# Fitting a minibinder to a SnoaL-like domain protein

The site on this SnoaL-like domain protein from Pseudomonadota is largely helical and mixes leucines with amide and charged side chains. A binder has to cover the nonpolar surface while compensating any polar groups that it takes out of water.

Target sequence: MTWQRTSINIRGANAMAETILQKRVLDYFRGVDQEDLALILTTLCQDCLFSVETHGIVLKGHQEISGMFQRLWSKHEWVRHDQFSFVENATNAEIATRFRVTNMLKTGQLVYKSNCNFFTLKDEKFHTVRVYMAGENTLNHADAD

Starting minibinder, 63 residues: RRRLRRIRLKNLNAFAMPGFDDGDIIDAVLQAVPDSDDYVVRYTDPDGDDKETVLDSSQIEIL

A model of the two together, with the target as the first chain:
């Protein structure tokens, strides 16, 4: 067989099903990209802690987190998240991902970011979301500029 | 889920529904968030603009 088994087994593993943890992360980001609050909130514990670790922003619970996404969307024509790479510890209900962010601002500017998130889960929903964001912060409090 | 419901607003905070007060009655589409007390609330404001917010069950009385 001339297939390259030493190349990232991810290509061979693409014939394998996504893990439950990966599906939750992908559902969350699909909600963000589709501007679908109900989908996003379905993935989050009621008391989810959302922290932008690189910028010192902390939000707690569905109302604060939904407001943050609405502010994100109000400044962008669209946002897209792709090129996910996952590391997970299913025993501890933890998953991390690094990914590309592509943001089209309403000002016409196109911004690319390389970001990383760490998630912990409780009852198959995110209990904590910790964001490590390249560049300037786009996930703000209600009163932040 | 897809139907307009008549609801009374209560326990509002300033950011959830600007320009509305406790006791106001509106027509809204309510989308329950599974395994949660929250609703995504979609309504048309007095200017005719479609709006969306998140309220919990303590902020809504379904009439």
């Amino acid at each position: 067989m001339t297939w390259q088994r030493t190349s990232i087994n991810i290509r061979g593993a693409n014939a394998m099903a996504e893990t439950i943890l990966q599906k939750r992360v992908l559902d969350y980001f699909r909600g963000v990209d589709q501007e679908d609050l109900a989908l996003i909130l379905t993935t989050l514990c009621q008391d989810c802690l959302f922290s932008v670790e690189t910028h010192g922003i902390v939000l707690k619970g569905h109302q604060e987190i939904s407001g943050m996404f609405q502010r994100l969307w109000s400044k962008h024509e669209w946002v897209r998240h792709d090129q996910f790479s996952f590391v997970e510890n299913a025993t501890n209900a933890e998953i991390a991902t690094r990914f590309r962010v592509t943001n089209m601002l309403k000002t016409g500017q196109l911004v690319y970011k390389s970001n990383c998130n760490f998630f912990t889960l409780k009852d198959e929903k995110f209990h904590t979301v910790r964001v490590y964001m390249a560049g300037e912060n786009t996930l703000n409090h209600a009163d932040a500029d | 889920r897809r139907r307009l419901r008549r609801i009374r607003l209560k326990n509002l905070n300033a950011f959830a529904m600007p320009g509305f007060d406790d006791g106001d009655i509106i027509d809204a589409v309510l989308q329950a968030v599974p395994d949660s007390d929250d609703y995504v609330v979609r309504y048309t404001d007095p200017d005719g603009d479609d709006k969306e917010t998140v309220l919990d069950s303590s902020q809504i009385e379904i009439l």

All structures and binding outcomes here are computed, with no measurements behind them. Each step makes replacements in the best binder so far, called the template.

## 1. P18->G and D56->N

Binder P18 lies in a loop and D56 in strand 4. Neither has assignable contacts, because the starting design cannot be placed reliably on the target. Predicted binding is improved, and both replacements enter the template. G18 makes no consistent contact, while N56 grazes target Q46 and Q63. These contacts do not explain the gain, and neither replacement can be credited alone.

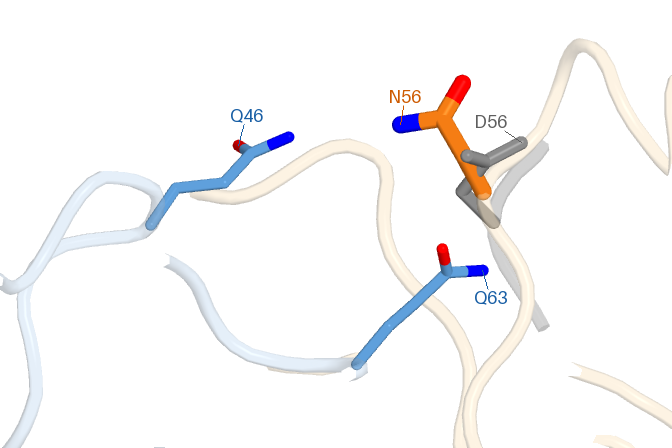
Binder D56->N, with the old side chain gray, the new one orange, and target Q46 and Q63 blue. The close-ups each come from a single predicted structure, whose polar contacts are dashed; the description keeps to bonds found in a majority of the models.

## 2. D35->W and N56->S

Binder loop residue D35 brushes target K125, and N56 lightly meets target Q46 and Q63. The calculation strongly disfavors the pair, so the template stays. No dependable binding geometry remains. Lost charge or added bulk at position 35 could be responsible, but the serine's effect cannot be separated.

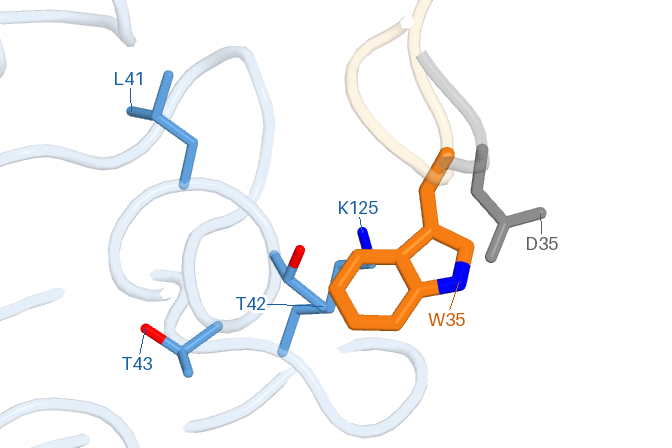
D35->W overlaid on the template's pose, with target L41, T42, T43 and K125.

## 3. V33->A and Q59->S

In the binder's loops, V33 rests against target L41 and Q59 hydrogen-bonds to target Q63. Predicted binding is greatly reduced. The variant has no clear placement, perhaps because the shorter side chains cannot reach those partners. Either replacement could be the cause.

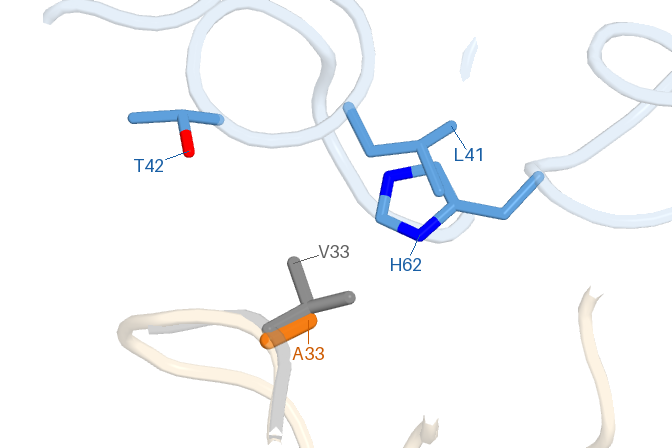
V33->A overlaid on the template's pose, with target L41, T42 and H62.

## 4. F15->H and E52->I

Binder loop residue F15 lies against target E64. E52, in strand 4, contacts target L37 and has a backbone hydrogen bond to target Q70. The combination is computed to be highly unfavorable, and its docking is uncertain. Isoleucine might seem a natural neighbor for leucine, but this step cannot judge it separately.

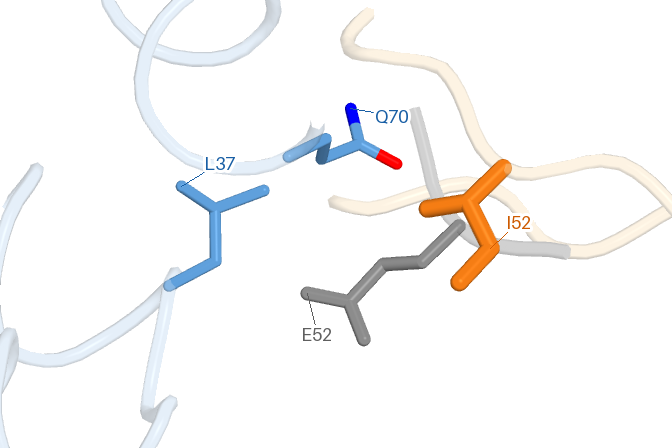
E52->I beside target L37 and Q70.

## 5. Q59->E

The binder's Q59 hydrogen-bonds to target Q63. With glutamate there, predicted binding is sharply reduced and no reliable complex emerges. Glutamate has nearly the same shape but is charged and lacks the amide's hydrogen-bond donor, which suggests that a neutral amide matters here.

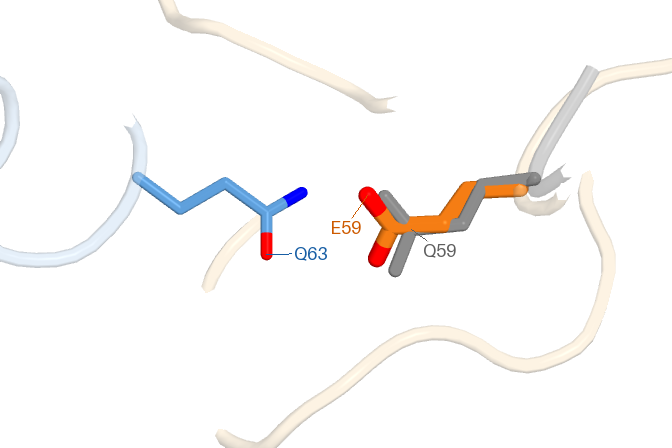
Q59->E overlaid on the template's pose, with target Q63.

## 6. D35->Y

Binder D35 only just reaches target K125. Tyrosine is heavily disfavored by the calculation, leaving the binder's position unresolved. Opposite charges attract without close packing, so the aspartate may contribute more than its slight contact implies.

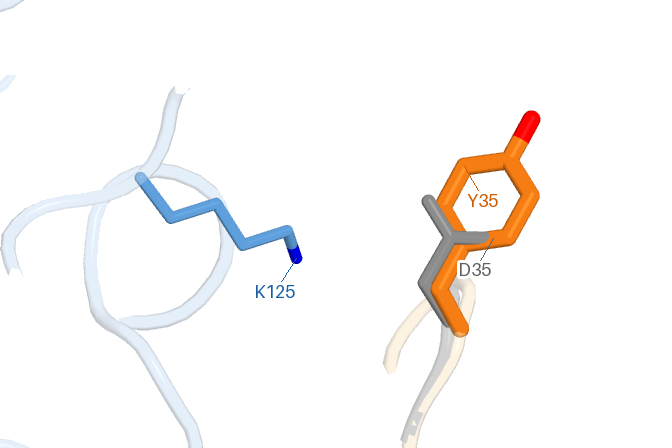
D35->Y overlaid on the template's pose, with target K125.

## 7. F15->A and L55->R

Binder F15 leans on target E64, while L55 in strand 4 skims target Q63. Predicted binding is much reduced, and no trustworthy contacts can be read. Removing the ring, adding a positive charge to the strand, or both may be to blame.

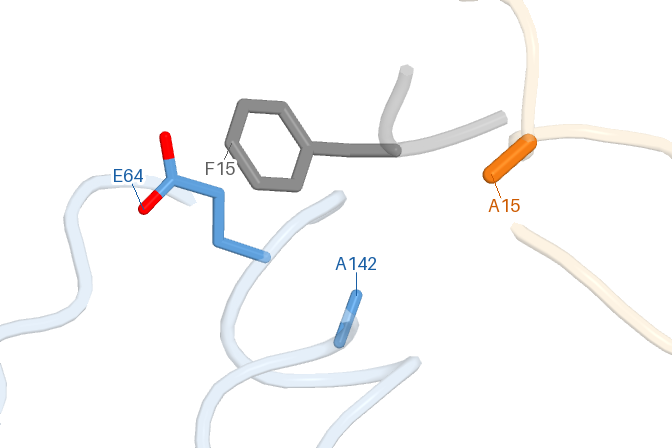
F15->A overlaid on the template's pose, with target E64 and A142.

## 8. E52->R and L55->V

Binder E52 meets target L37 and Q70, and L55 has marginal contact with target Q63. Together the replacements are computed to be very unfavorable. The binder finds no convincing orientation. Charge reversal at position 52 is a plausible cause, though it is not isolated.

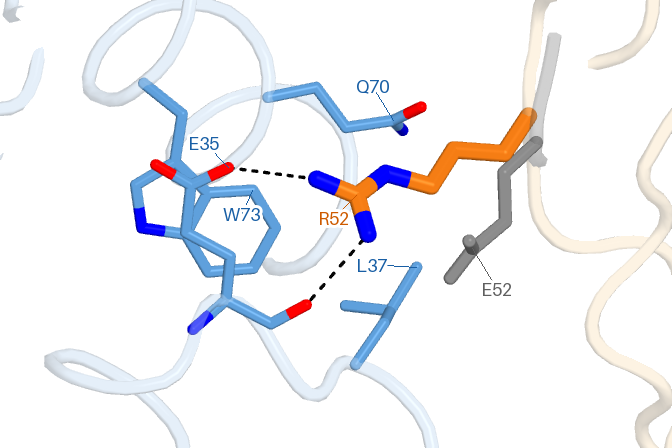
E52->R among target E35, L37, Q70 and W73.

## 9. E52->S and V54->G

Along binder strand 4, E52 contacts target L37 and Q70. V54 nestles against target L41, Q63 and S66, with a backbone hydrogen bond to Q63. The calculation strongly disfavors this pair and gives no firm placement. Both replacements remove packing surface, and glycine may also loosen the strand.

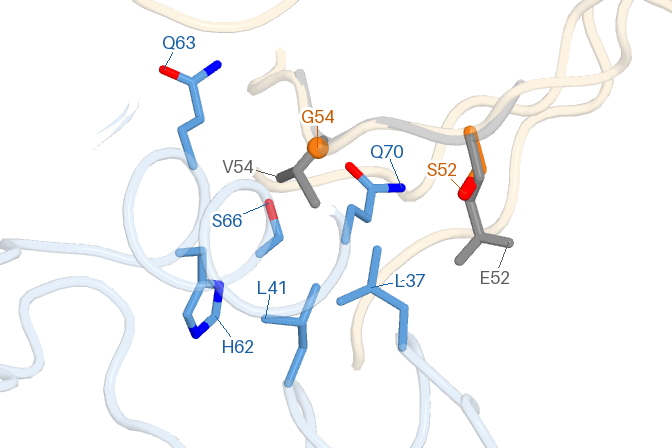
V54->G and E52->S overlaid on the template's pose, with target L37, L41, H62, Q63, S66 and Q70.

## 10. V54->T

Binder V54 sits among target L41, Q63 and S66. Predicted binding is greatly reduced by threonine, and the interface is no longer well defined. Threonine keeps valine's branched shape but swaps a methyl for a hydroxyl, so this spot probably needs nonpolar surface.

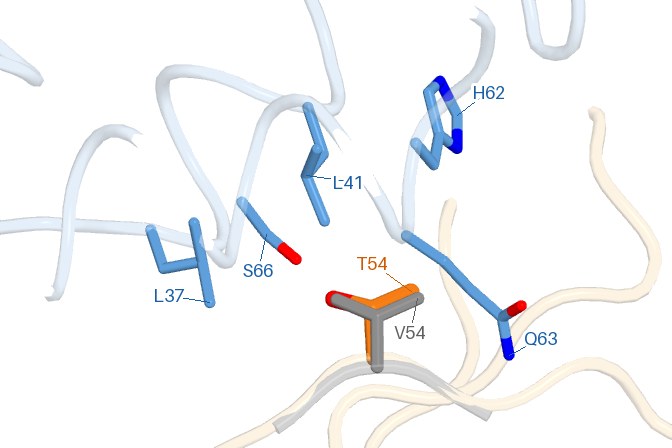
V54->T overlaid on the template's pose, with target L37, L41, H62, Q63 and S66.

## 11. D38->H

D38, in binder strand 3, hydrogen-bonds to target Q46 and H62 and also rests against Q46. Predicted binding is essentially unchanged, and the template is kept. H38 lies against target H62 and Q63 without those hydrogen bonds.

Elsewhere, binder F15 reaches target A142, binder S36 hydrogen-bonds to target H62, and binder D37 switches to a backbone hydrogen bond with target Q46. Binder V54 loses its packing against target Q63. The gains and losses appear to cancel.

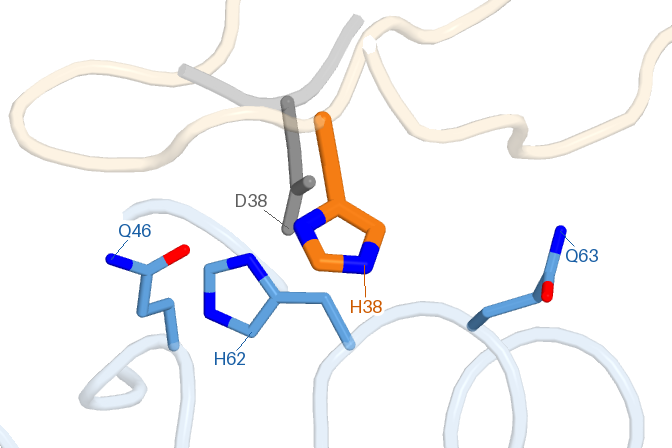
D38->H beside target Q46, H62 and Q63.

## 12. D35->N

Binder D35 makes glancing contact with target K125. Asparagine is computed to be highly unfavorable, with no reliable docking. Since it is close to aspartate in size, lost negative charge is the simplest explanation, and one that also fits tyrosine and tryptophan.

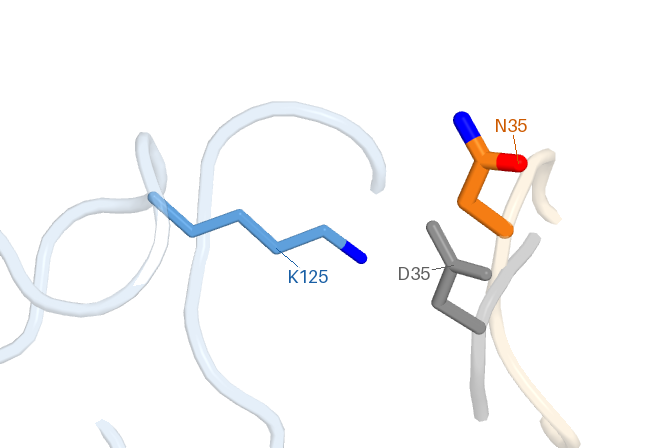
D35->N beside target K125.

## 13. V54->H

The binder's V54 contacts target L41, Q63 and S66. Histidine leaves predicted binding far lower and the complex ill defined. Its larger, polar ring probably fits poorly in the space that valine occupies.

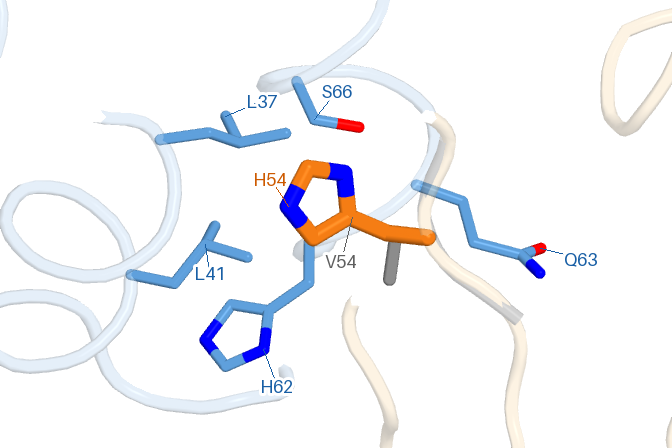
V54->H overlaid on the template's pose, with target L37, L41, H62, Q63 and S66.

## 14. F15->R

The ring of binder F15 rests on target E64. Arginine is disfavored by the calculation, and the variant cannot be positioned with confidence. Although arginine could in principle pair with E64, target R71 is also nearby and may repel it.

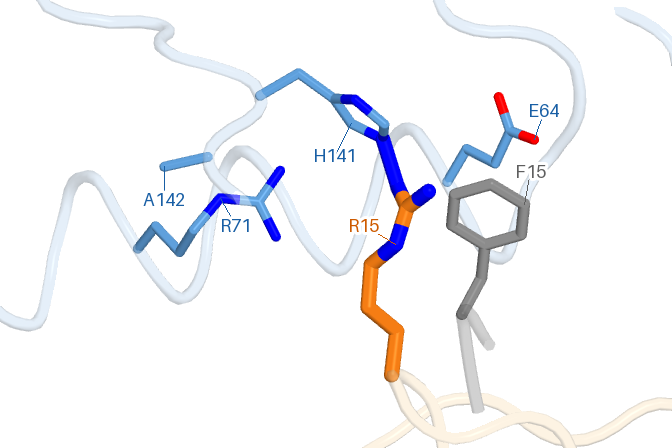
F15->R among target E64, R71, H141 and A142.

## 15. V54->I

Binder V54 is tucked against target L41, Q63 and S66. Predicted binding is greatly reduced, with no dependable arrangement of the chains. Isoleucine is also nonpolar and branched but has an extra carbon, which points to a tight limit on size.

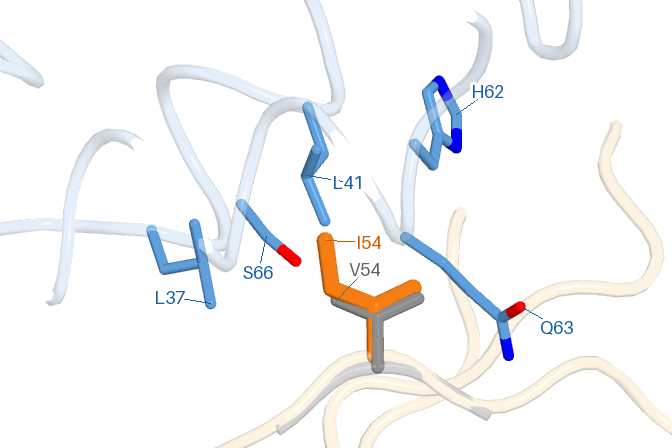
V54->I overlaid on the template's pose, with target L37, L41, H62, Q63 and S66.

## 16. D37->S and D38->V

Binder loop residue D37 hydrogen-bonds to target Q46, and D38 to target Q46 and H62. The pair is computed to be unfavorable. S37 holds Q46 through side-chain and backbone hydrogen bonds, while V38 simply lies against H62. Binder S36 gains a hydrogen bond to target H62, but binder N13 loses its bond to target Q63. The lost polar contacts may outweigh the new ones, though neither replacement is tested alone.

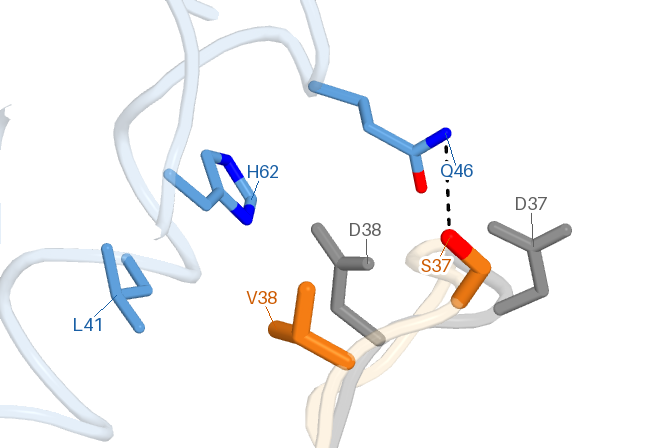
D38->V and D37->S near target L41, Q46 and H62.

## 17. F15->E

Binder F15 sits against target E64. Glutamate is favored by the calculation and joins the template. E15 contacts target Q63 and E64 and forms a salt bridge with target R71. Target Q46 also gains packing from binder S36 and a backbone hydrogen bond with binder D37. Pairing with R71 likely drives the gain, consistent with arginine's poorer result at the same position.

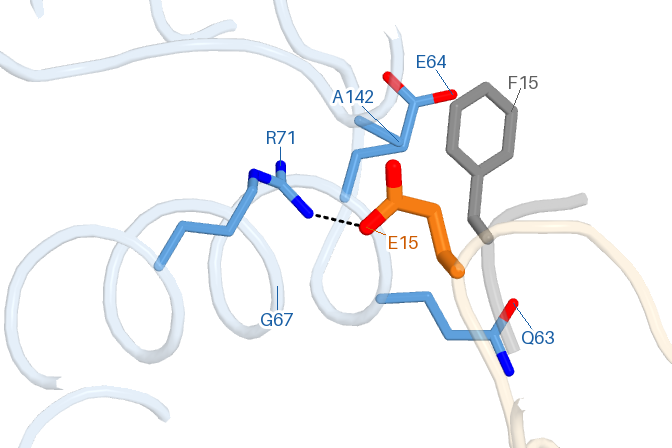
F15->E among target Q63, E64, G67, R71 and A142.

## 18. D38->T

In the current template, binder D38 lies against target Q46 and H62 and hydrogen-bonds to H62. Predicted binding is greatly improved, and threonine is carried forward. T38 retains both the packing and the hydrogen bond with H62. Binder Q31 and V40 gain contacts with target A38 and L37 respectively, while binder D35 loses its packing against target K125.

Threonine suits a strand and offers a hydroxyl, which may let the binder settle closer while still bonding to H62. Neither histidine nor valine makes that bond in the earlier steps.

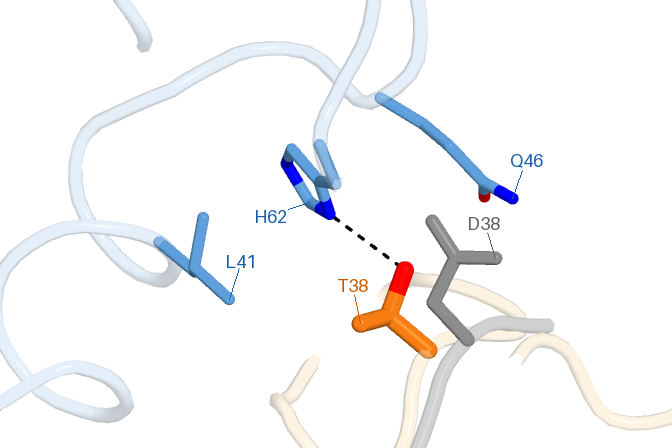
D38->T near target L41, Q46 and H62.

## 19. V54->I

With E15 and T38 in place, binder V54 still contacts target L41, Q63 and S66. The calculation strongly disfavors isoleucine, and valine stays. I54 keeps those contacts and the backbone hydrogen bond to Q63, and also reaches target L37 and H62. However, binder V40 loses contact with L37. The extra carbon may crowd its neighbors, so touching more residues need not mean a better fit.

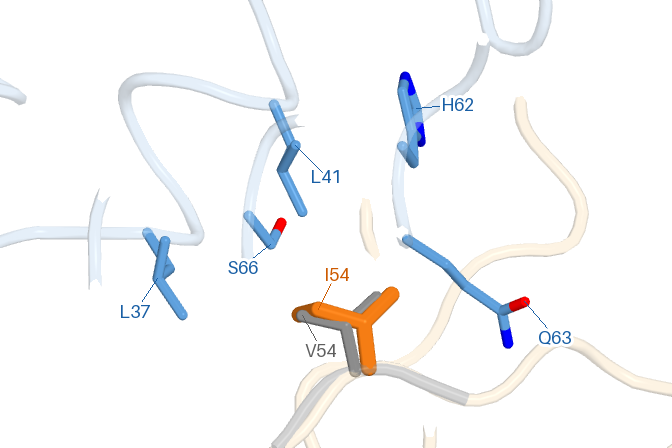
V54->I among target L37, L41, H62, Q63 and S66.

## The resulting design

The best design is the template from step 18, carrying F15->E, P18->G, D38->T and D56->N. Its predicted binding is greatly improved over the start, and its interface is modelled with confidence.

Final sequence: RRRLRRIRLKNLNAEAMGGFDDGDIIDAVLQAVPDSDTYVVRYTDPDGDDKETVLNSSQIEIL

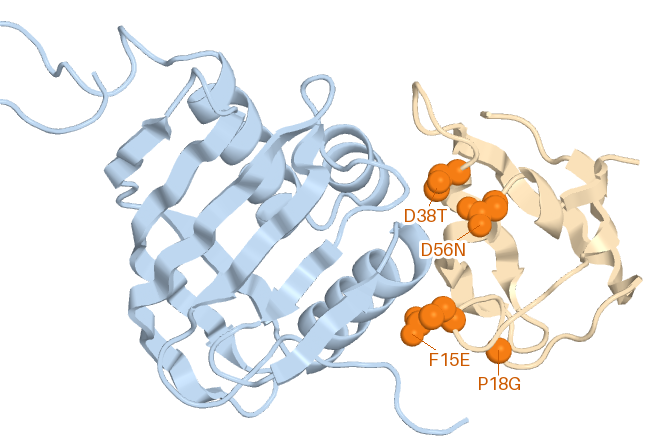
The whole final complex, with the target pale blue, the binder pale orange, and side chains that differ from the start as orange spheres.

## What this target wants

The predictions favor compact nonpolar side chains over target L37, A38 and L41, supplied by binder V33, V40 and V54. Position 54 is especially selective, preferring valine to every larger or more polar residue tried. Backbone hydrogen bonds at binder E52 and V54 tie strand 4 to target Q70 and Q63.

Around this patch, the predictions favor matched polar groups: glutamate at binder position 15 for target R71, threonine at 38 for target H62, and a neutral amide at 59 for target Q63. Binder N13 also bonds to Q63, and binder D37 to target Q46. Aspartate is preferred at binder position 35 despite its slight contact, although this is tested only on an earlier template.

The changes to avoid, according to the calculation, are extra bulk or polarity at binder position 54, a positive charge at 15, a negative charge at 59, and loss of the negative charge at 35.